# Designing a minibinder for leucyl/phenylalanyl-tRNA--protein transferase

Our target is leucyl/phenylalanyl-tRNA--protein transferase from Schleiferiaceae.

Target sequence: MSGQNSEATSIFPYPKQEHPGDYPVFVGGELSPVVLIDAYRHGYFPWYEPGTTIQWWSPDPRMVLFPEKVHVSHSMRAVFHKGHFQRTQNQAFEKVISQCALVKRPGQEGTWIGRDIMRAYIRLHRMGIAHSFETWLDGRLVGGFYGVWLGQVFFGESMFSLEANASKFALISACRHWASTGEIQLIDCQMSTSHLRSMGAEEISRSEFIELLKKWVG

Starting minibinder: MMDPDELFKKFLKIAIKYAIFGSFEGGFLIVKNVEEFLKELEELGIKYEKLEDGRYEVEFPLSPKAPLINVYPPEMAEEKIKEYKERFKR

Predicted starting complex, target first:
């Protein structure tokens, strides 16, 4: 973060160790690219109900996935062997984030991905910062995920699956590629879920997560 | 009285509803419609004090190290946002 945007890059301090992480650290502001990049770089992400004030979160512990630790079950080995899914990157970002916005989540009325989030992340995509990974079946988009890519860290935002295993196919494919190339050393999953844990994600302390951000994003 | 966890959640909803900008970790909030905001806090039994500089000290601990929240009216927003940004300029 040098050069022309230096006066805007100091919005988010690293979170204090004593913040419990179970309520937002900051509220308000805007979803501009400068603000979003600064937030991710310091361990924050926006997560709030559409139409309400922006909330900036930094959970403790933080759920992460190291690409080389992704779990590939016997059933997923069969999916890869069958070869019916095709994968791409950045071919359908708008469709991917739109499908993620339609996913129903337990305990929530509606989606957290509203018009403002969608518009902001499409803008990040056009800047080469947000990326999507797609799973296709017979030319139909049937699964995928998107996130923010800074340095060697991928901040996973959301995924969807319209066919069994479609999102897993995209994620495992990306992890295998990243493990072989070193392009991504860490996937930020933000909050713990049993689904991500079953795929090899693990909880680390926020302090450890921040140290990894300093190492791999700078 | 109300369960402390339930009171915290209600306070958080009110704070988010009125916030222009804030840092719960930093112990401050800039709110729109300060009079309405304070009225909702009073309905929850939350105490506050108006200070000479025009801010309100709200007695509600968000963390062990920030037992009070400084609440600023909208006319102080530009100044306080600028101050906050300067603290973290690098």
């Amino acid at each position: 973060m040098s050069g022309q945007n230096s006066e805007a890059t100091s919005i988010f301090p690293y979170p204090k160790q004593e913040h419990p992480g179970d309520y937002p650290v900051f509220v308000g502001g805007e979803l501009s690219p400068v603000v979003l990049i600064d937030a991710y770089r310091h361990g924050y992400f926006p997560w709030y109900e559409p139409g309400t004030t922006i909330q900036w979160w930094s959970p403790d512990p933080r759920m992460v996935l190291f690409p080389e630790k992704v779990h590939v079950s016997h059933s997923m080995r069969a999916v890869f062997h069958k070869g019916h899914f095709q994968r791409t990157q950045n071919q359908a970002f708008e469709k991917v984030i739109s499908q993620c916005a339609l996913v129903k989540r337990p305990g929530q009325e509606g989606t957290w991905i509203g018009r403002d989030i969608m518009r902001a992340y499409i803008r990040l995509h056009r800047m080469g910062i947000a990326h999507s990974f797609e799973t296709w079946l017979d030319g139909r988009l049937v699964g995928g995920f998107y996130g923010v890519w800074l340095g060697q860290v991928f901040f996973g935002e959301s995924m969807f699956s319209l066919e069994a295993n479609a999102s897993k196919f995209a994620l495992i494919s990306a992890c295998r590629h990243w493990a072989s190339t070193g392009e991504i050393q860490l996937i930020d999953c933000q909050m713990s879920t049993s689904h991500l844990r079953s795929m090899g994600a693990e909880e680390i302390s926020r302090s450890e997560f921040i140290e990894l951000l300093k190492k791999w994003v700078g | 009285m109300m369960d402390p966890d339930e009171l915290f959640k209600k306070f958080l909803k009110i704070a988010i509803k009125y916030a222009i900008f804030g840092s719960f970790e930093g112990g401050f909030l800039i709110v729109k419609n300060v009079e309405e905001f304070l009225k909702e806090l009073e309905e929850l039994g939350i105490k506050y004090e108006k200070l000479e500089d025009g801010r309100y000290e709200v007695e509600f601990p968000l963390s062990p190290k920030a037992p009070l929240i400084n609440v600023y009216p909208p006319e102080m927003a530009e100044e306080k946002i600028k101050e906050y940004k300067e603290r973290f300029k690098r």

All structures and binding effects here are computed estimates, which only experiments could confirm.

## 1. F24Y

Our first replacement, F24Y, is predicted to impair binding. The binder's loop residue F24 rests against target Y23, P24 and V27, and its backbone hydrogen-bonds with target V25. Tyrosine adds just a hydroxyl, yet the complex can no longer be placed reliably. Perhaps these largely nonpolar surroundings offer that hydroxyl no partner.

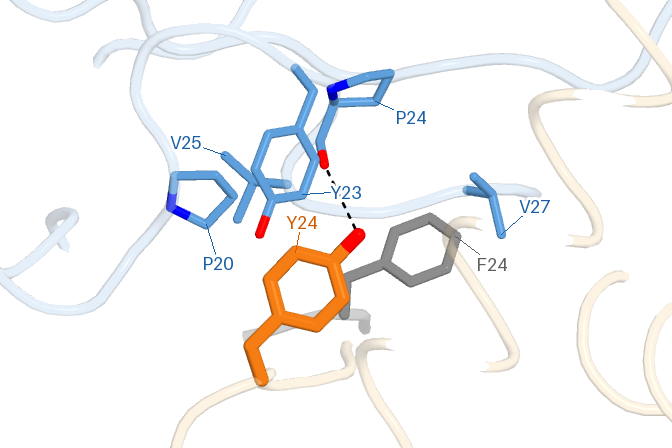
F24Y near target Y23, P24, V25 and V27, with the old side chain gray, the new one orange and target residues blue. Throughout, dashed lines are the polar contacts of just the one model drawn; the description keeps to bonds found in a majority of the models.

## 2. F88R

Back on the starting design, F88R lowers predicted affinity. F88, in the binder's third helix, lies against target S10 and P13, whereas the arginine variant has no dependable pose. A charged side chain is probably a poor substitute beside a proline ring.

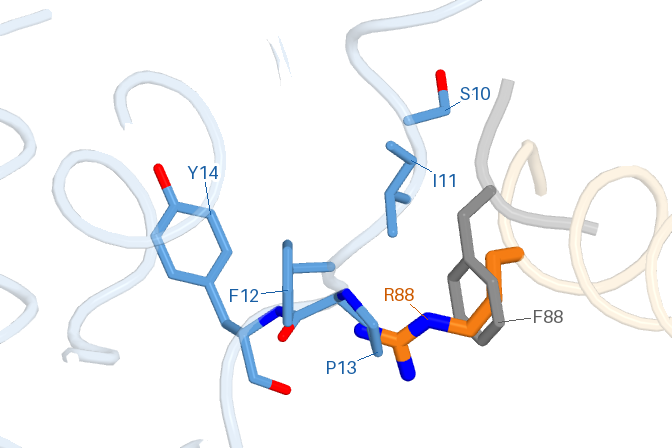
F88R, overlaid on the earlier pose, with target S10, I11 and P13.

## 3. L12Y

L12Y underperforms in silico. From the binder's first helix, L12 makes a hydrophobic contact with target P24. With tyrosine the binding arrangement becomes uncertain, so the longer, more rigid side chain may not fit the space that leucine fills.

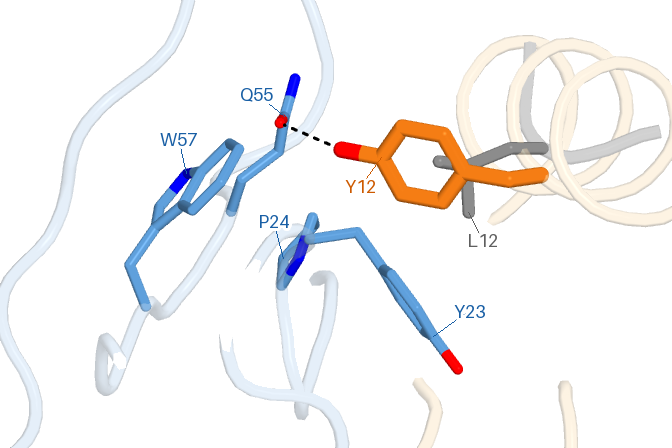
L12Y beside target Y23, P24, Q55 and W57.

## 4. I16N

One turn along that helix, I16N is predicted to weaken binding. Binder I16 leans on target Q55 and forms a backbone hydrogen bond to target T53. Asparagine keeps the backbone atoms but yields no convincing complex, which suggests that isoleucine's shape and nonpolar surface matter even among polar neighbours.

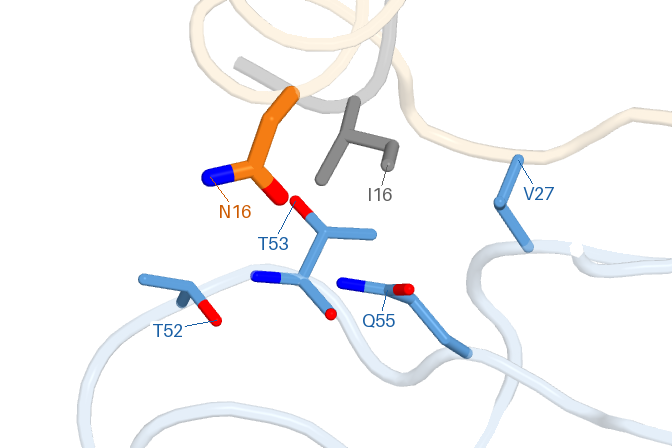
I16N, overlaid on the earlier pose, with target V27, T53 and Q55.

## 5. A19T

Predicted affinity also falls with A19T. This binder loop alanine sets its methyl group against target V27. Threonine brings a branch and a hydroxyl, which may crowd that contact, and the model no longer settles on a pose.

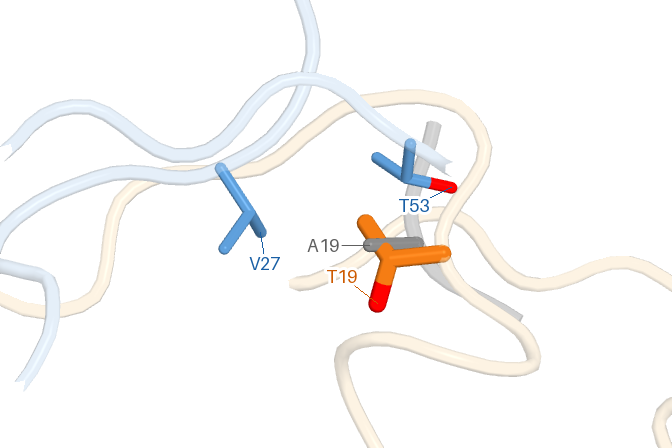
A19T next to target V27 and T53.

## 6. L29Y

In the binder's second strand, L29Y is predicted to impair binding. L29 only grazes target V27, yet tyrosine leaves the docking in doubt. So slight a contact does not explain the result; the ring may disturb the binder's own packing.

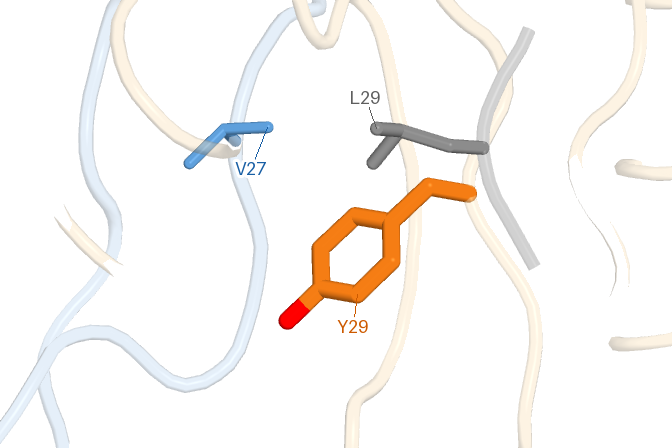
L29Y with target V27.

## 7. L29A

Going smaller at the same position, L29A underperforms the starting design in silico. Again, a marginal contact with target V27 gives way to an unreliable complex. Since both larger and smaller side chains fare worse, leucine may be the right size to support this part of the binder.

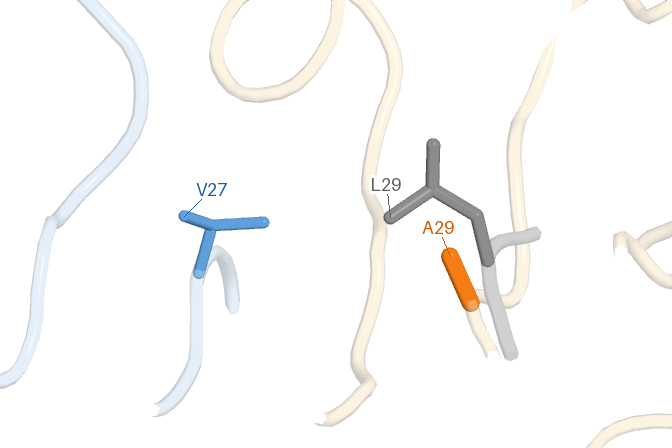
L29A with target V27.

## 8. E25N

With E25N, predicted affinity is lower. The binder's loop residue E25 reaches across target P15, K16, H19 and V25 and hydrogen-bonds to the K16 backbone. Asparagine is shorter and uncharged, but without a trustworthy pose we cannot say which difference matters, if either does.

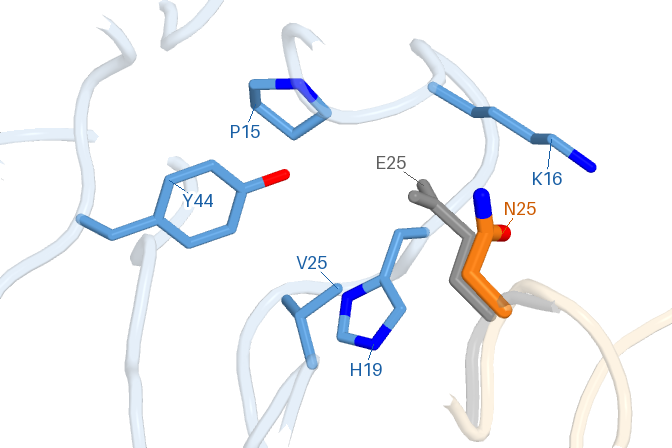
E25N, overlaid on the earlier pose, with target P15, K16, H19 and V25.

## 9. F88W

Returning to the third helix, we find that F88W is predicted to impair binding. Tryptophan is aromatic too, but the complex that held binder F88 against target S10 and P13 becomes doubtful. Together with arginine, this hints that the position has limited room for bulk or polarity.

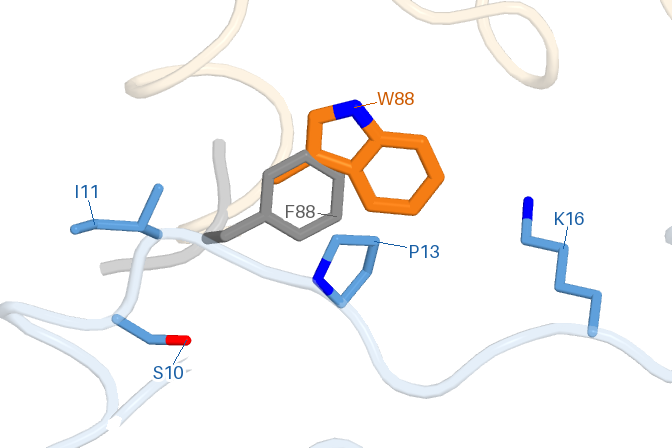
F88W near target S10, I11 and P13.

## 10. E25T

E25T leaves predicted affinity about the same. Of glutamate's contacts, threonine keeps only the packing on target H19, and binder F24 also lets go of target Y23. Evidently neither glutamate's charge nor its reach is essential, and the contacts do not tell us why threonine is tolerated while asparagine is not. The start remains our working design.

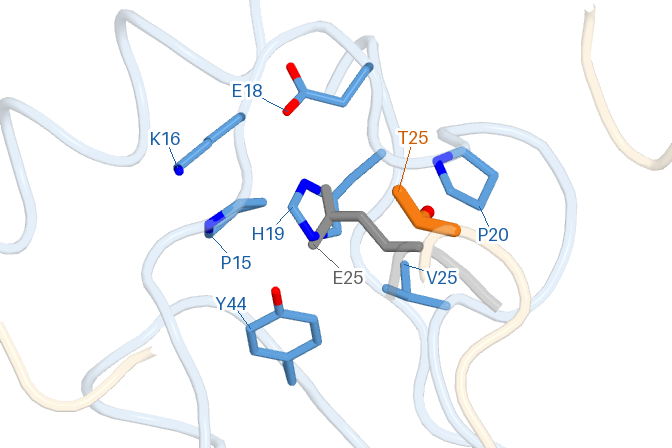
E25T among target P15, K16, H19 and V25.

## 11. F21S

In the binder's first strand, F21S underperforms in silico. F21 brushes target F26, V27, G28 and G29, and with serine no clear binding mode emerges. Those contacts are light, but the ring may provide hydrophobic cover or brace the strand in a way that serine cannot.

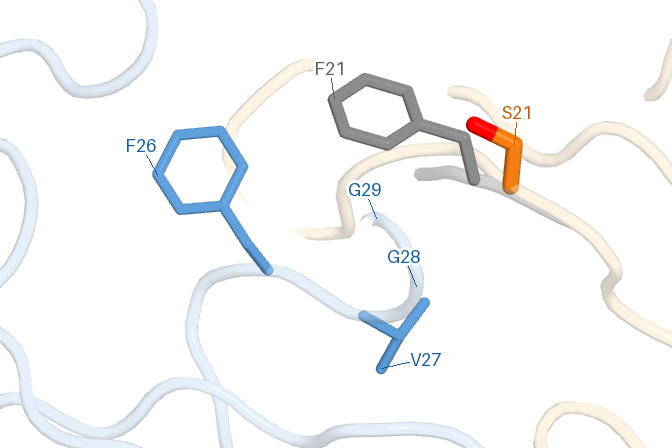
F21S, overlaid on the earlier pose, with target F26, V27, G28 and G29.

## 12. G22D

Next door, G22D lowers predicted affinity. Binder G22 pairs with target V27 through a hydrogen bond between their backbones, while the aspartate variant cannot be positioned with confidence. Glycine lets two chains approach closely, and a charged side chain probably gets in the way.

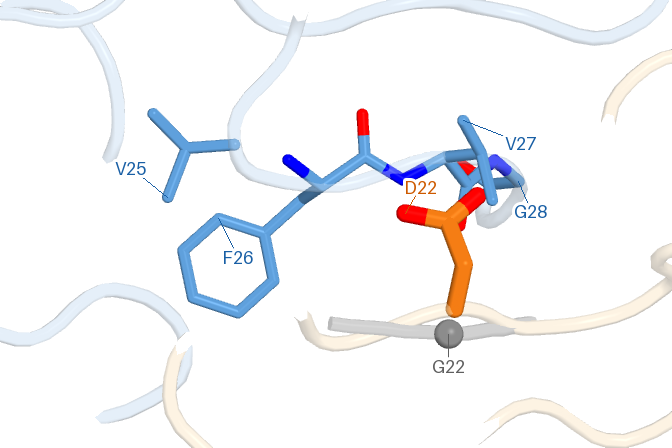
G22D, overlaid on the earlier pose, with target V25, F26 and V27.

## 13. A19R

A19R is predicted to impair binding. Where binder A19 fits against target V27, arginine leaves us without a credible complex. Threonine also fares worse here, so the simplest reading is that this spot suits a small, nonpolar side chain.

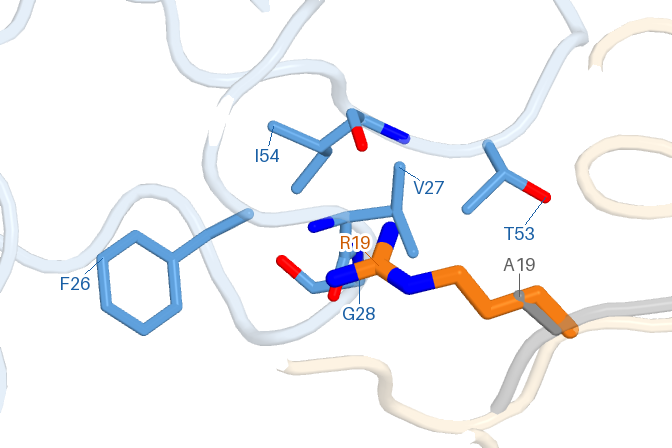
A19R near target F26, V27 and T53.

## 14. G26E

With the replacement G26E, predicted affinity is much higher. The binder's loop residue G26 has no consistent contact with the target, and glutamate makes only glancing ones with target P13, K16 and F26. Nearby, however, binder F21 now packs against target F26, and binder S23 hydrogen-bonds to the backbone of target V25.

The benefit may therefore be largely indirect: replacing a flexible glycine could steady the loop and the strand before it. Attraction to target K16 might help, although no salt bridge appears. This becomes the working design.

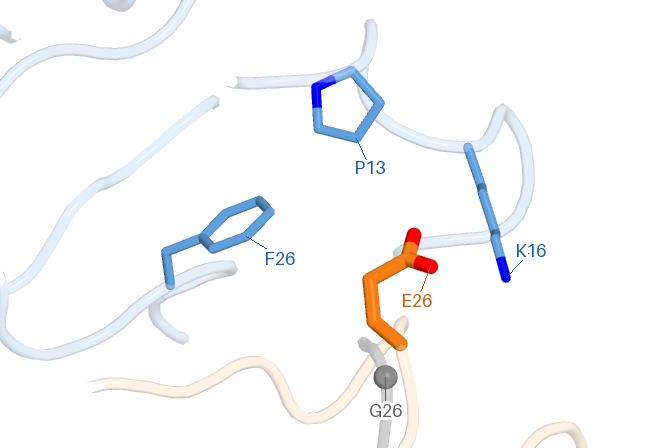
G26E with target P13, K16 and F26.

## 15. F88L

Added on top of G26E, F88L is predicted to improve binding greatly. In the working design, binder F88 sits against target I11 and P13, and leucine keeps both partners. What changes is the neighbourhood: binder F21 and Y84 gain packing on target I11, and binder E26 settles against target F26.

A smaller hydrophobic side chain may let these surfaces close together. That fits the poorer results with arginine and tryptophan, although those steps lack G26E. We carry both replacements forward.

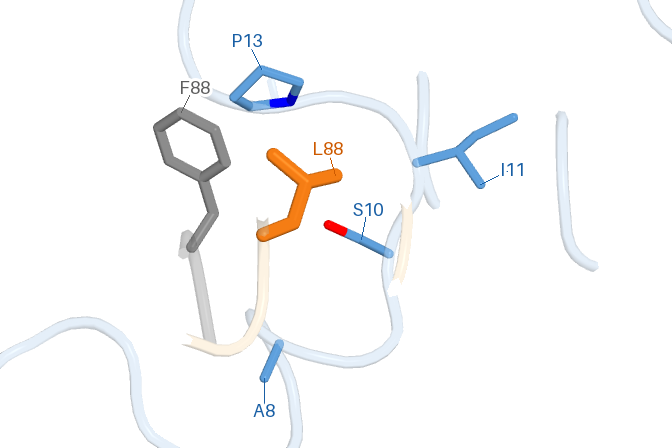
F88L beside target A8, S10, I11 and P13.

## 16. L51K

L51K underperforms the working design in silico by a wide margin. Neither leucine nor lysine at this position in the binder's third strand makes lasting contact with the target, yet the interface shifts. Binder F21 and E26 lose their packing on target F26, and binder S23 loses its hydrogen bond to target V25.

Binder F24 gains a backbone hydrogen bond with target V25, and binder E25 gains packing on target P15, but these evidently do not compensate. Lysine may unsettle the fold that supports the binding surface, and we keep leucine.

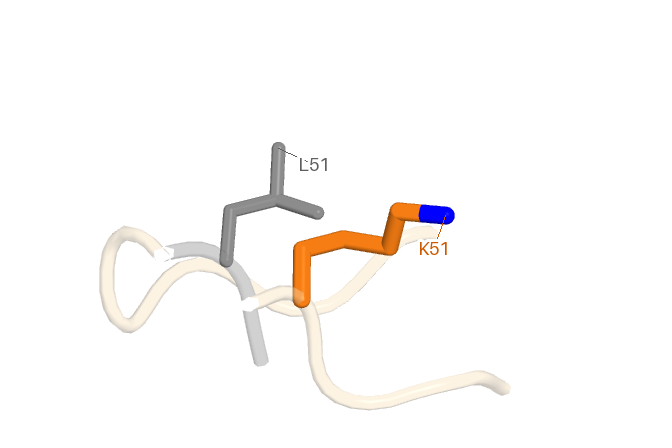
L51K, with no target residue close enough to be drawn.

## 17. K85Y

Predicted affinity drops sharply with K85Y, in the binder's third helix. Tyrosine lies against target I11, just as lysine does. However, binder F21 loses both target I11 and F26, and binder I20 loses its backbone hydrogen bond with target G29.

There are gains: binder A19 makes a backbone hydrogen bond to target T53, and binder F24 packs on target P24 and pairs with the target V25 backbone. Even so, the rigid ring seems to disturb a better arrangement around target I11. The working design retains K85.

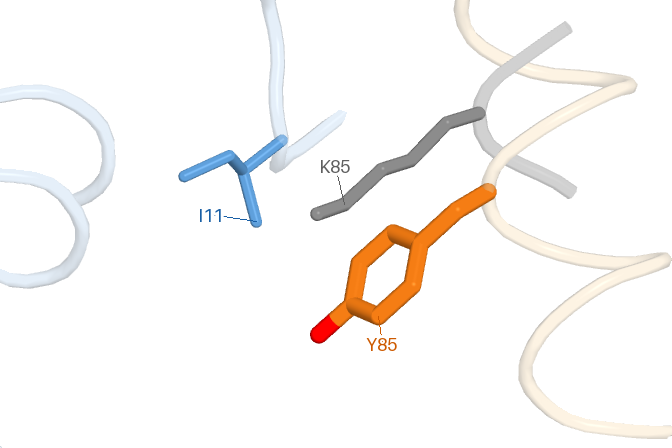
K85Y next to target I11.

## 18. F60N

F60N makes essentially no difference to predicted affinity. This binder loop position has no persistent target contact with either side chain, which is consistent with its tolerating a large chemical change. The working design stays as it is.

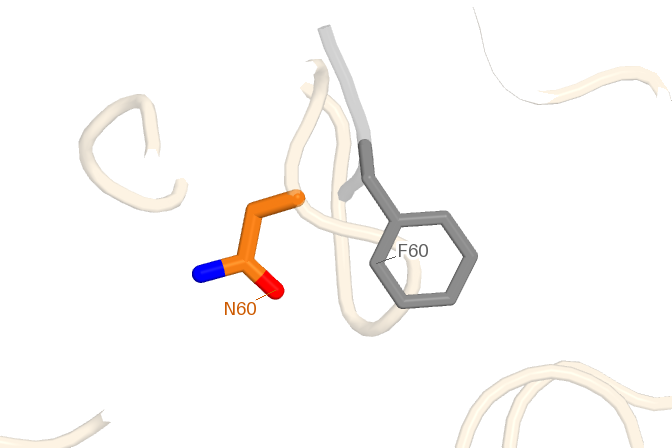
F60N, with no target residue near enough to be shown.

## What this target favors

The best design overall carries G26E and F88L. It far outperforms the start in silico, and its interface is modelled with confidence.

Final minibinder: MMDPDELFKKFLKIAIKYAIFGSFEEGFLIVKNVEEFLKELEELGIKYEKLEDGRYEVEFPLSPKAPLINVYPPEMAEEKIKEYKERLKR

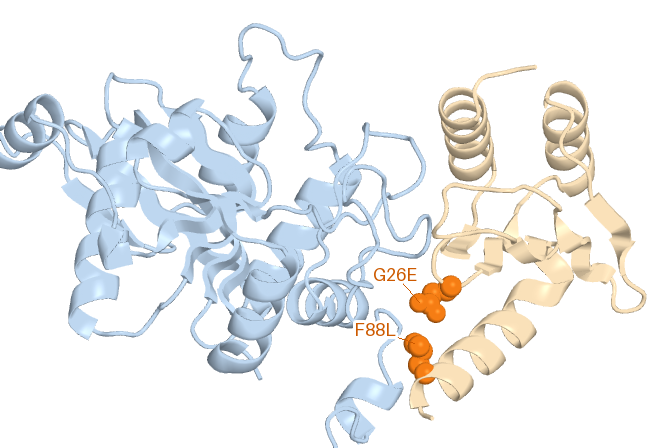
The whole final complex, with the target pale blue, the binder pale orange and the side chains that differ from the start as orange spheres.

The predictions favor a binder that lays a strand along a target loop. Binder I20 and G22 pair with the backbones of target G29 and V27, while binder S23 hydrogen-bonds to the backbone of target V25. Keep glycine at binder position 22 and alanine at 19, where the larger, polar replacements all fare worse.

On one side, the modelled interface relies on nonpolar side chains. Binder F8, L12 and F24 gather around target Y23, and binder I16 meets target T53 and Q55. Avoid tyrosine at binder positions 12 and 24, and asparagine at 16.

On the other side, the predictions favor close packing around target I11, P13 and F26, supplied by binder F21, E26, Y84, K85 and L88, with binder K89 reaching target A8. In the binder, that means keeping the ring at 21, glutamate rather than glycine at 26, lysine rather than tyrosine at 85, and a moderately sized hydrophobic residue at 88. Binder position 25, facing target K16 and H19, accepts glutamate or threonine but not asparagine.

Finally, the predictions favor keeping binder L29 and L51, probably as structural support, despite their having little or no target contact. They also caution against trading away the packing of binder F21 on target F26: both steps that lose it have far lower predicted affinity, even with new contacts elsewhere.